The target is an N-acetyltransferase domain-containing protein from Microbacterium, possibly just one domain of it.

Target sequence: MPAGSPDCARSPTRVPAAPGAPERTYPVGVTELRFTNEADASRYTLYRGDDLVGVLDYRDDGRTVAMTRAYTVPTFRGHGYAGDLVSRAVGELEQRGDRGVIPVCWYVADWFEANPAHRGLLKRTA

Starting nanobody, numbered sequentially along the chain: QVQLVESGGGLVQVGGSLRLSCVVSGSISSMPLMGWYRQAPGKRREMVADIYAFDITDYAGSVKGRFTISRDNAKKTSYLQMNNVKPEDTGVYYCRLERRGDYWGQGTQVTVSS

The two are predicted to dock like this:
Amino acid sequence: MPAGSPDCARSPTRVPAAPGAPERTYPVGVTELRFTNEADASRYTLYRGDDLVGVLDYRDDGRTVAMTRAYTVPTFRGHGYAGDLVSRAVGELEQRGDRGVIPVCWYVADWFEANPAHRGLLKRTA
Amino acid sequence: QVQLVESGGGLVQVGGSLRLSCVVSGSISSMPLMGWYRQAPGKRREMVADIYAFDITDYAGSVKGRFTISRDNAKKTSYLQMNNVKPEDTGVYYCRLERRGDYWGQGTQVTVSS
Repeated sequence: MPAGSPDCARSPTRVPAAPGAPERTYPVGVTELRFTNEADASRYTLYRGDDLVGVLDYRDDGRTVAMTRAYTVPTFRGHGYAGDLVSRAVGELEQRGDRGVIPVCWYVADWFEANPAHRGLLKRTA
Repeated sequence: QVQLVESGGGLVQVGGSLRLSCVVSGSISSMPLMGWYRQAPGKRREMVADIYAFDITDYAGSVKGRFTISRDNAKKTSYLQMNNVKPEDTGVYYCRLERRGDYWGQGTQVTVSS
């Protein structure tokens, strides 16, 4: 079978923390998160300290950012980090005001369904 | 379980028109990425058209201006309107859906005759 399909989701269904495991810190929105646009690699990244949390791959043609793949590192799944990463990427593009967004990845599409205030970015896809 | 069934293929004369349909059945809440791909004998399967969430569309350069992808979410159906067809449009046309997985139909043959 062909492997040419966009690879959108490595974000599995949310999994609860194992019973009895030491409670990990849940740093959603905390100061230790580092959000970066790695333009040379065409991806947004989210780090917690030195740990990679997730990646949002894109293609940028100078007018439109096609968000092609959302991936959350398995140990960080179920904590809202994929949504946080998309939210931060969208916010940066809104601040710049020079790009539209194509939600190629199903997760990003779902995010825009859930966040209608941000759909103005989709109108800039011409 | 999700199934995609294409219909509407067949023989069409050069310059003619044909409309392909793809009905999605099974347990799926939305169809955020649907597409049409085609494969000619001896060639790799190639993208023809994609329709993303919010009806944003994209086309292969060879079909732009001649083909139109559309969708009816109430009927769970994707369409490919093929106008002004050319011999190079001959092939098996496959419907594709991406939602937590990659789903393909079995294909429908389109043959453009001169």

All structures and binding outcomes here are computed predictions rather than measurements.

The first candidate is E98F in the nanobody's CDR3, where Glu98 only grazes the target's Pro6, Asp7, Cys8 and Trp106. Against the starting design, it is predicted to be equivalent. The phenylalanine rests on target Cys8, Ala9 and Trp106, but this added contact apparently brings no net benefit. The starting design remains the running best.

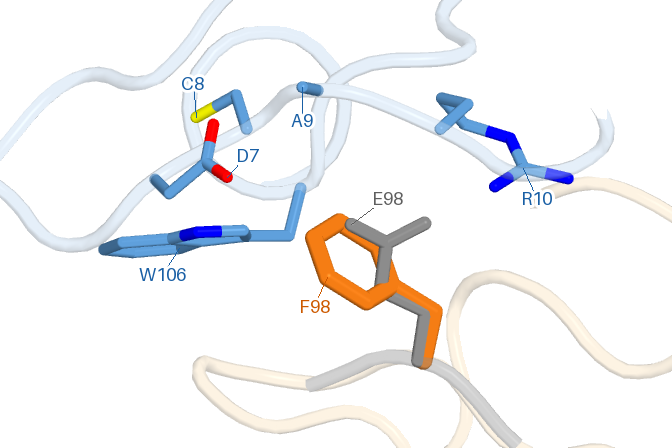
E98F near target Cys8, Ala9 and Trp106, with the old side chain in gray (overlaid on the new pose), the new one in orange and target residues in blue. Dashes in these pictures mark polar contacts in a single prediction; the text goes by what most predictions agree on, which may be fewer bonds.

D58E lengthens a CDR2 aspartate that has no lasting contact with the target. The change seems to help predicted binding. Glu58 forms a salt bridge with Arg59 on a target strand, and the binder's Ile56 gains contact with target Pro103. The extra methylene probably brings the charge within reach. This becomes the running best.

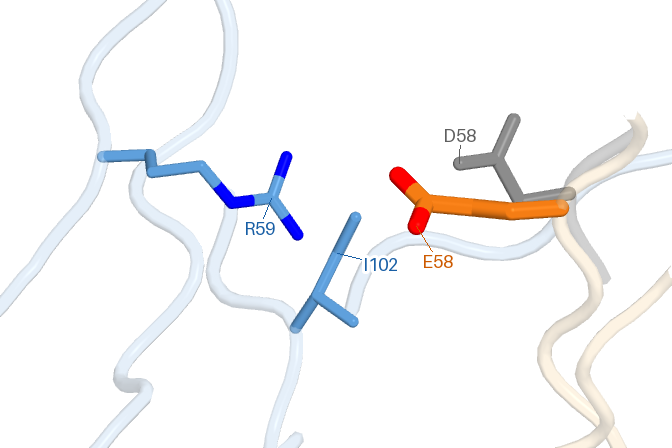
D58E with target Arg59 and Ile102.

The next candidate pairs P32Y in CDR1 with A53W in CDR2. Pro32 lies against the target's Trp106, and Ala53 against its Ala109. The variant is predicted to bind far less strongly than the running best. No reliable binding arrangement emerges. Two large rings may crowd the target helix, though either could be responsible.

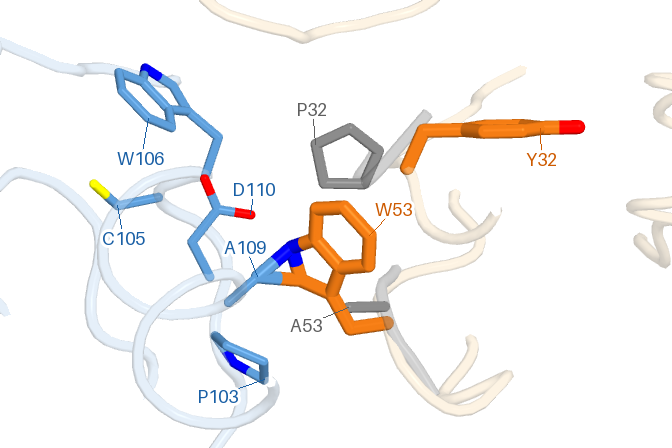
P32Y and A53W near target Trp106, Ala109 and Asp110.

F54R replaces the CDR2 ring that nestles among the target's helical residues Phe112, Glu113, Arg119 and Leu122. The variant is expected to lose a great deal of affinity. Its placement on the target becomes uncertain. The site probably favors a nonpolar ring, and arginine would also bring positive charge close to target Arg119.

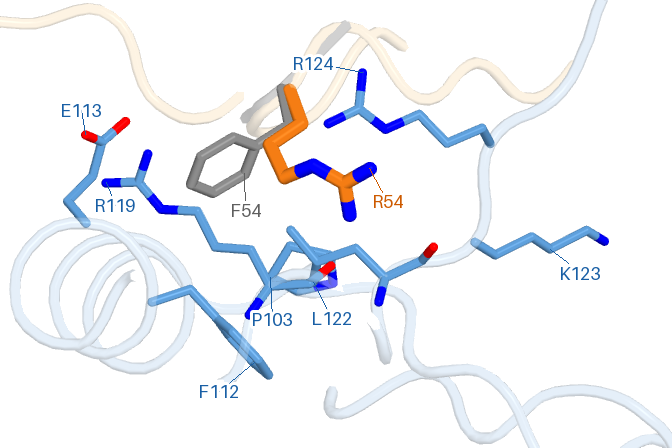
F54R laid onto the earlier pose, among target Phe112, Glu113, Arg119 and Leu122.

L33F, A53S and I56L come together. Leu33 touches the target's Val104, Ala53 its Ala109, and Ile56 its Ile102, Pro103 and Lys123. Compared with the running best, the prediction is far worse. Phe33 only brushes Val104, and Ser53 only brushes Ala109 and Glu113. Leu56 leaves Ile102 and lies along Pro103, Leu122, Lys123 and Arg124. A looser nonpolar fit may be the cause, but no substitution is isolated.

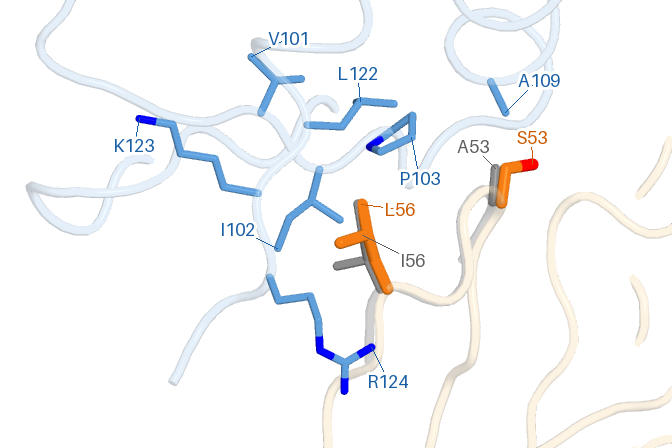
I56L and A53S with target Ile102, Pro103, Ala109 and Leu122.

E98R reverses the charge of Glu98, which in the running best hydrogen bonds to the backbone of target Cys8. The change seems to hurt predicted binding. Arg98 makes only glancing contact with target Val104, the nanobody shifts, and its Pro32 leaves target Trp106. Since phenylalanine was tolerated here earlier, the positive charge or the shift may matter more than the missing bond.

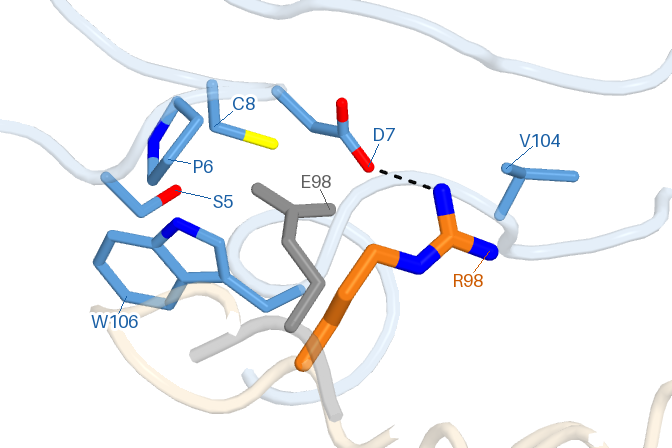
E98R near target Cys8, Val104 and Trp106.

I56V and E98M alter the isoleucine lying on target Ile102, Pro103 and Lys123 and the glutamate bonded to the target's Cys8 backbone. The variant appears in the model to bind less strongly than the running best. Val56 keeps only Ile102, and Met98 skims target Trp106. The binder moves, and its Leu33 loses target Val104. Reduced nonpolar coverage is plausible, though the two effects cannot be separated.

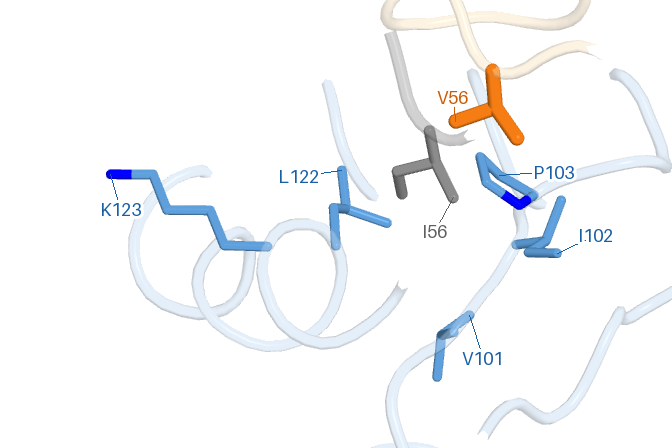
I56V with target Ile102, Pro103 and Lys123.

The following candidate combines F54Y, E58N and R99E. Phe54 sits among the target's Phe112, Glu113, Arg119 and Leu122, and Glu58 pairs with its Arg59. Arg99, in CDR3, leans on target Trp106 and pairs with Asp110. The variant is expected to lose much of its affinity. The model finds no dependable docking. Removing both salt bridges could explain this, so the tyrosine cannot be judged alone.

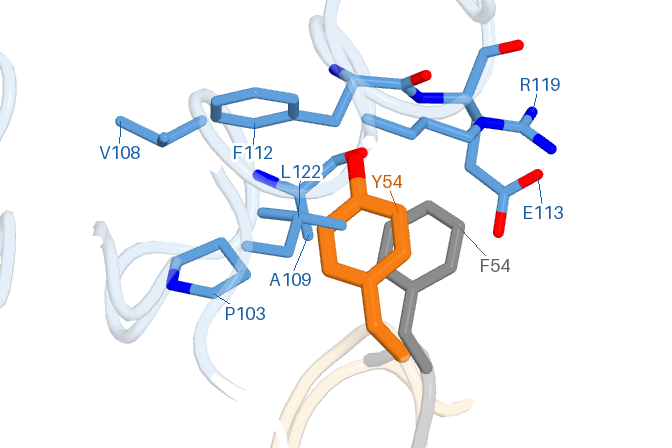
F54Y laid onto the earlier pose, near target Phe112, Glu113, Arg119 and Leu122.

R99D changes only the arginine that contacts target Trp106 and forms a salt bridge with Asp110. Against the running best, it is predicted to be worse. Asp99 holds no stable contact and the binder repositions: its Met31 meets target Glu113, while Pro32 and Leu33 lose target Trp106 and Val104. A short acid probably cannot cover the tryptophan, and may repel Asp110.

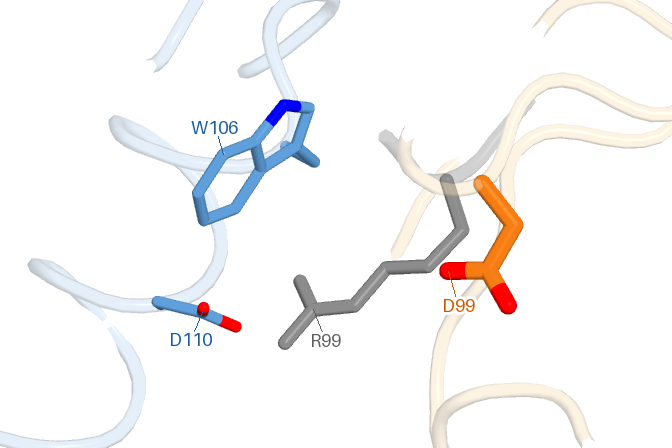
R99D with target Trp106 and Asp110.

Y52H and T57N both fall in CDR2. Tyr52 covers target Ile102 and Val104, while Thr57 hydrogen bonds to target Thr125 through backbone and side chain. The pair seems to do little to predicted binding. His52 keeps both contacts, and Asn57 makes none that persist. The binder's Ile56 and Glu58 pick up target Leu122 and Ile102 respectively, while Leu33 loses Val104. Gains and losses may cancel, and the running best is unchanged.

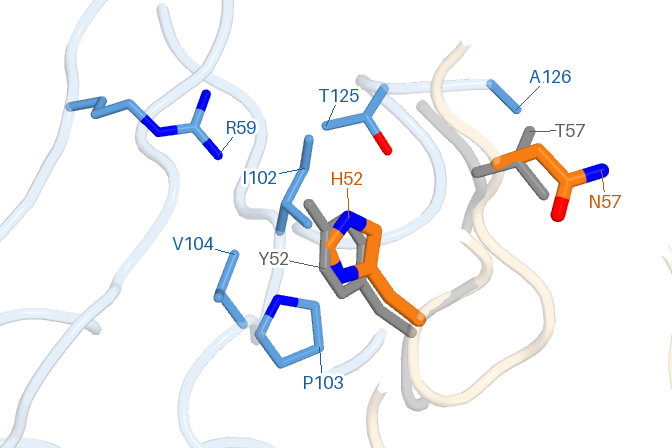
Y52H and T57N with target Ile102, Val104 and Thr125.

M31T, P32A and L33N rewrite a stretch of CDR1. Met31 has no consistent partner, Pro32 touches target Trp106, and Leu33 touches target Val104. The variant is predicted to bind more strongly than the running best. Thr31 meets the target's Ala109 and Glu113 and hydrogen bonds to its Asp110. Ala32 lets go of the target, while Asn33 bonds to the Val104 backbone. The binder's Ser30 also bonds to Glu113, and Ile56 and Glu58 add contacts with Leu122 and Ile102. The new hydrogen bonds may collectively explain the gain, and all three substitutions carry forward.

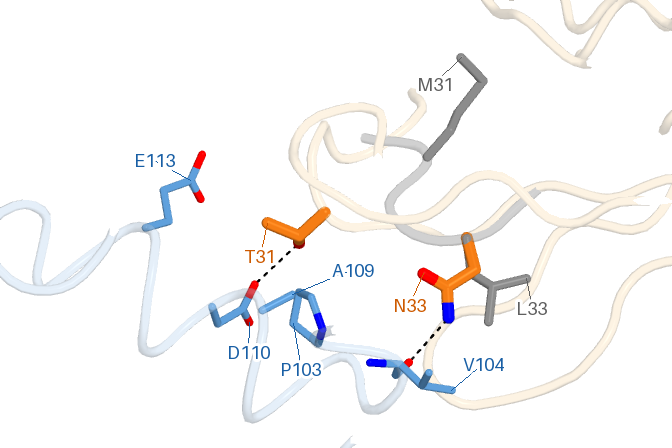
M31T and L33N with target Val104, Asp110 and Glu113, the old binder laid onto the new pose.

F54E puts an acid in place of the ring surrounded by target Phe112, Glu113, Arg119 and Leu122. The variant is expected to lose affinity sharply. No trustworthy complex is obtained. With both charges now disfavored here, loss of the nonpolar ring is the likely common cause.

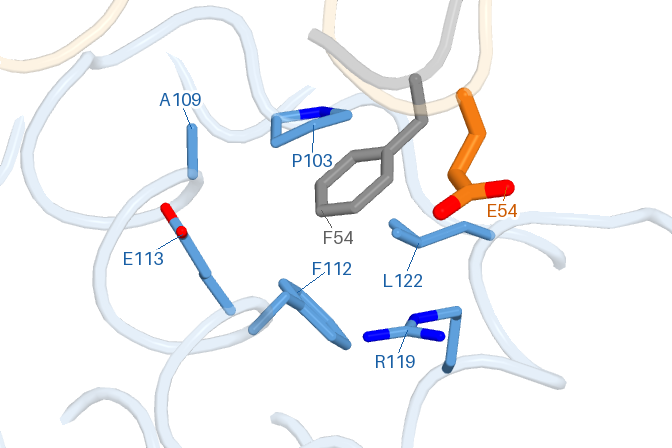
F54E among target Phe112, Glu113, Arg119 and Leu122.

T31A, Y52K and F54I form the next candidate. Thr31 engages the target's Ala109, Asp110 and Glu113, Tyr52 its Ile102 and Val104, and Phe54 the site around its Phe112. The prediction is far worse than for the running best. The binding geometry is unresolved. Two rings and a hydrogen bond go at once, and any of these losses could contribute.

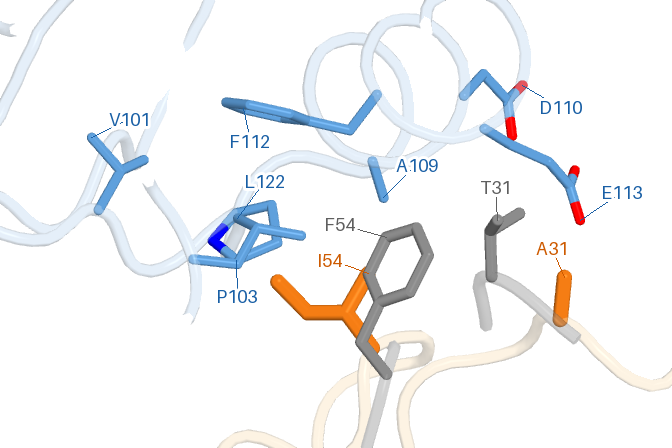
F54I and T31A laid onto the earlier pose, near target Asp110, Phe112 and Leu122.

T31V and R99Y change two partners of target Asp110. Thr31 hydrogen bonds to it beside Ala109 and Glu113, and Arg99 pairs with it beside Trp106. The changes seem to hurt predicted binding greatly. Val31 keeps Ala109 and Glu113 but lacks the bond. Tyr99 touches Trp106 and hydrogen bonds to Asp110. A neutral ring may be a poor substitute for the salt bridge, although the valine's share is unknown.

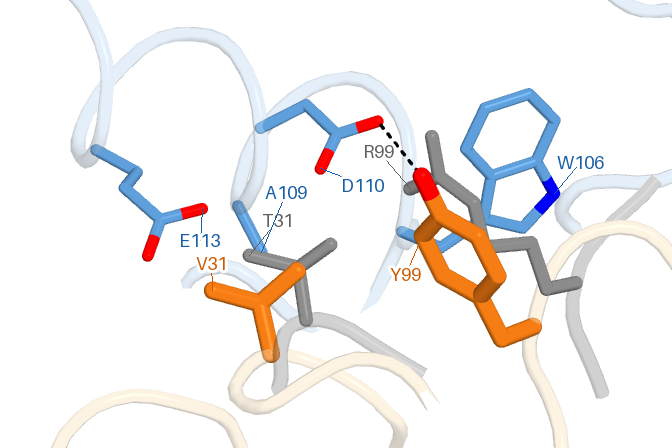
T31V and R99Y with target Trp106, Ala109, Asp110 and Glu113.

I56T comes with G101R in CDR3. Ile56 spans target Ile102, Pro103 and Leu122, whereas Gly101 has no regular contact. The variant is modelled as binding less strongly than the running best. Thr56 retains only Ile102, and Arg101 finds no partner. As with valine, a smaller residue at 56 probably leaves the nonpolar patch underfilled, though an indirect effect of Arg101 is possible.

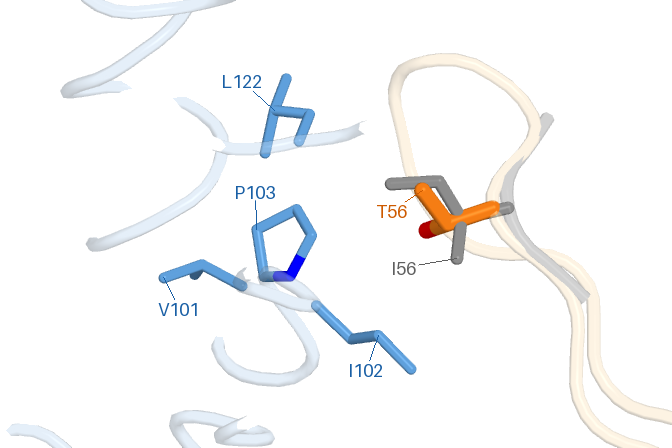
I56T with target Ile102, Pro103 and Leu122.

T31L and R100Q replace the threonine engaging target Ala109, Asp110 and Glu113 and a CDR3 arginine resting on target Trp106. The variant is expected to gain affinity. Leu31 lies against Asp110 and Glu113, and Gln100 stays on Trp106. The binder shifts, and the hydrogen bonds from positions 30 and 31 disappear. The contacts do not explain the gain, but those bonds appear dispensable. Both substitutions enter the running best.

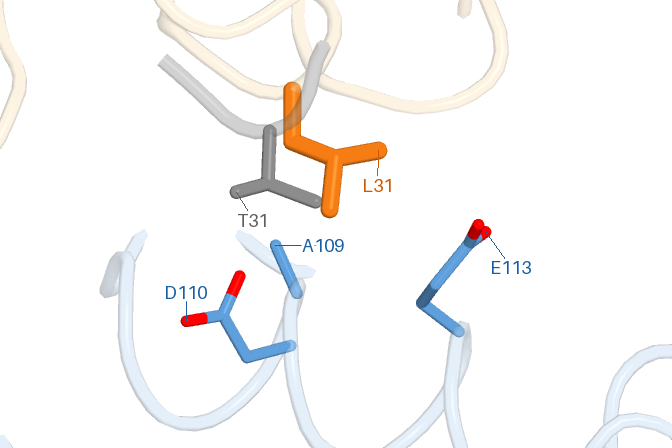
T31L with target Ala109, Asp110 and Glu113.

N33Y and Q100Y replace the asparagine bonded to the target's Val104 backbone and the glutamine on its Trp106. Relative to the running best, the prediction is far worse. The model cannot place the nanobody with any certainty. Tyrosine at 33 may be too bulky and would give up the amide's bond, but Tyr100 could also contribute.

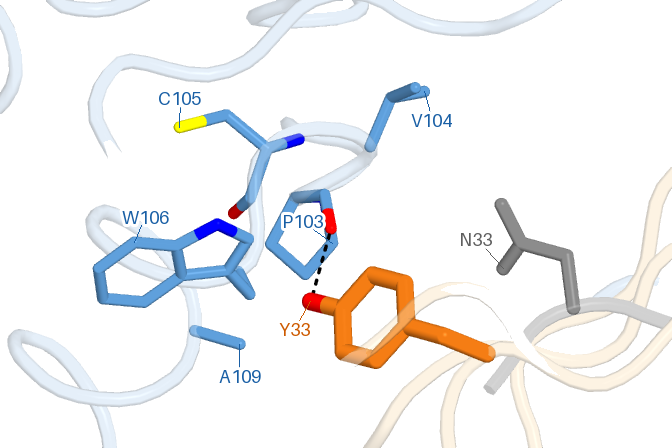
N33Y near target Val104, Cys105 and Trp106.

L31F and Y52W enlarge the leucine against target Asp110 and Glu113 and the tyrosine over target Ile102 and Val104. The pair seems to hurt predicted binding severely. Phe31 keeps only Glu113, while Trp52 retains both contacts. The nanobody moves, and its Glu58 loses both the salt bridge to target Arg59 and contact with Ile102. The added bulk may push the binder out of position.

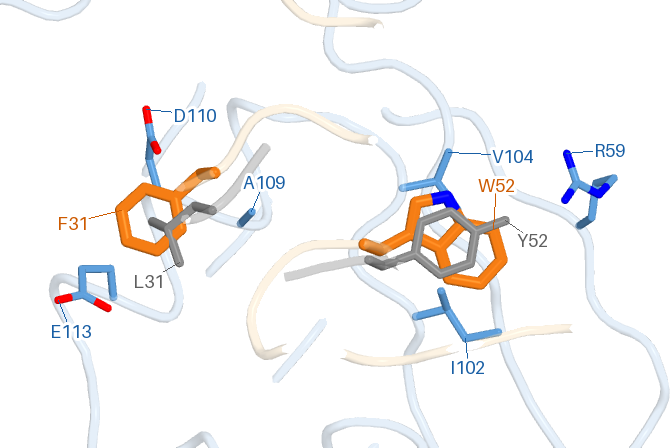
L31F and Y52W with target Arg59, Ile102, Val104 and Glu113.

The best design overall carries M31L, P32A, L33N, D58E and R100Q. It is predicted to bind far better than the start, with a confidently modelled interface.

Final sequence: QVQLVESGGGLVQVGGSLRLSCVVSGSISSLANMGWYRQAPGKRREMVADIYAFDITEYAGSVKGRFTISRDNAKKTSYLQMNNVKPEDTGVYYCRLERQGDYWGQGTQVTVSS

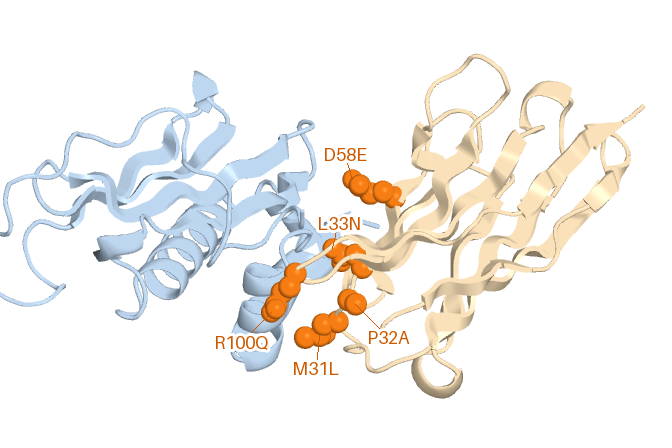
The whole final complex, with the target pale blue, the binder pale orange and the side chains that differ from the start as orange spheres.

The predictions favor a nonpolar CDR2 core flanked by two salt bridges. Binder Phe54 belongs among target Phe112, Glu113, Arg119 and Leu122, and isoleucine at 56 covers target Ile102, Pro103, Leu122 and Thr125. A modest ring at 52, tyrosine or possibly histidine, suits target Ile102 and Val104. On the flanks, glutamate at 58 reaches target Arg59, and arginine at 99 pairs with target Asp110 while lying on Trp106. Leucine at 31 against target Asp110 and Glu113, asparagine at 33 bonded to the target's Val104 backbone, and glutamine at 100 on its Trp106 are favored too, though each arrived with other substitutions.

The predictions argue most clearly against either charge at binder position 54, an acid at 99 and arginine at 98. On the weaker evidence of combined substitutions, they also disfavor smaller side chains at 56, tryptophan at 52, and aromatic rings at 31 to 33 or 53.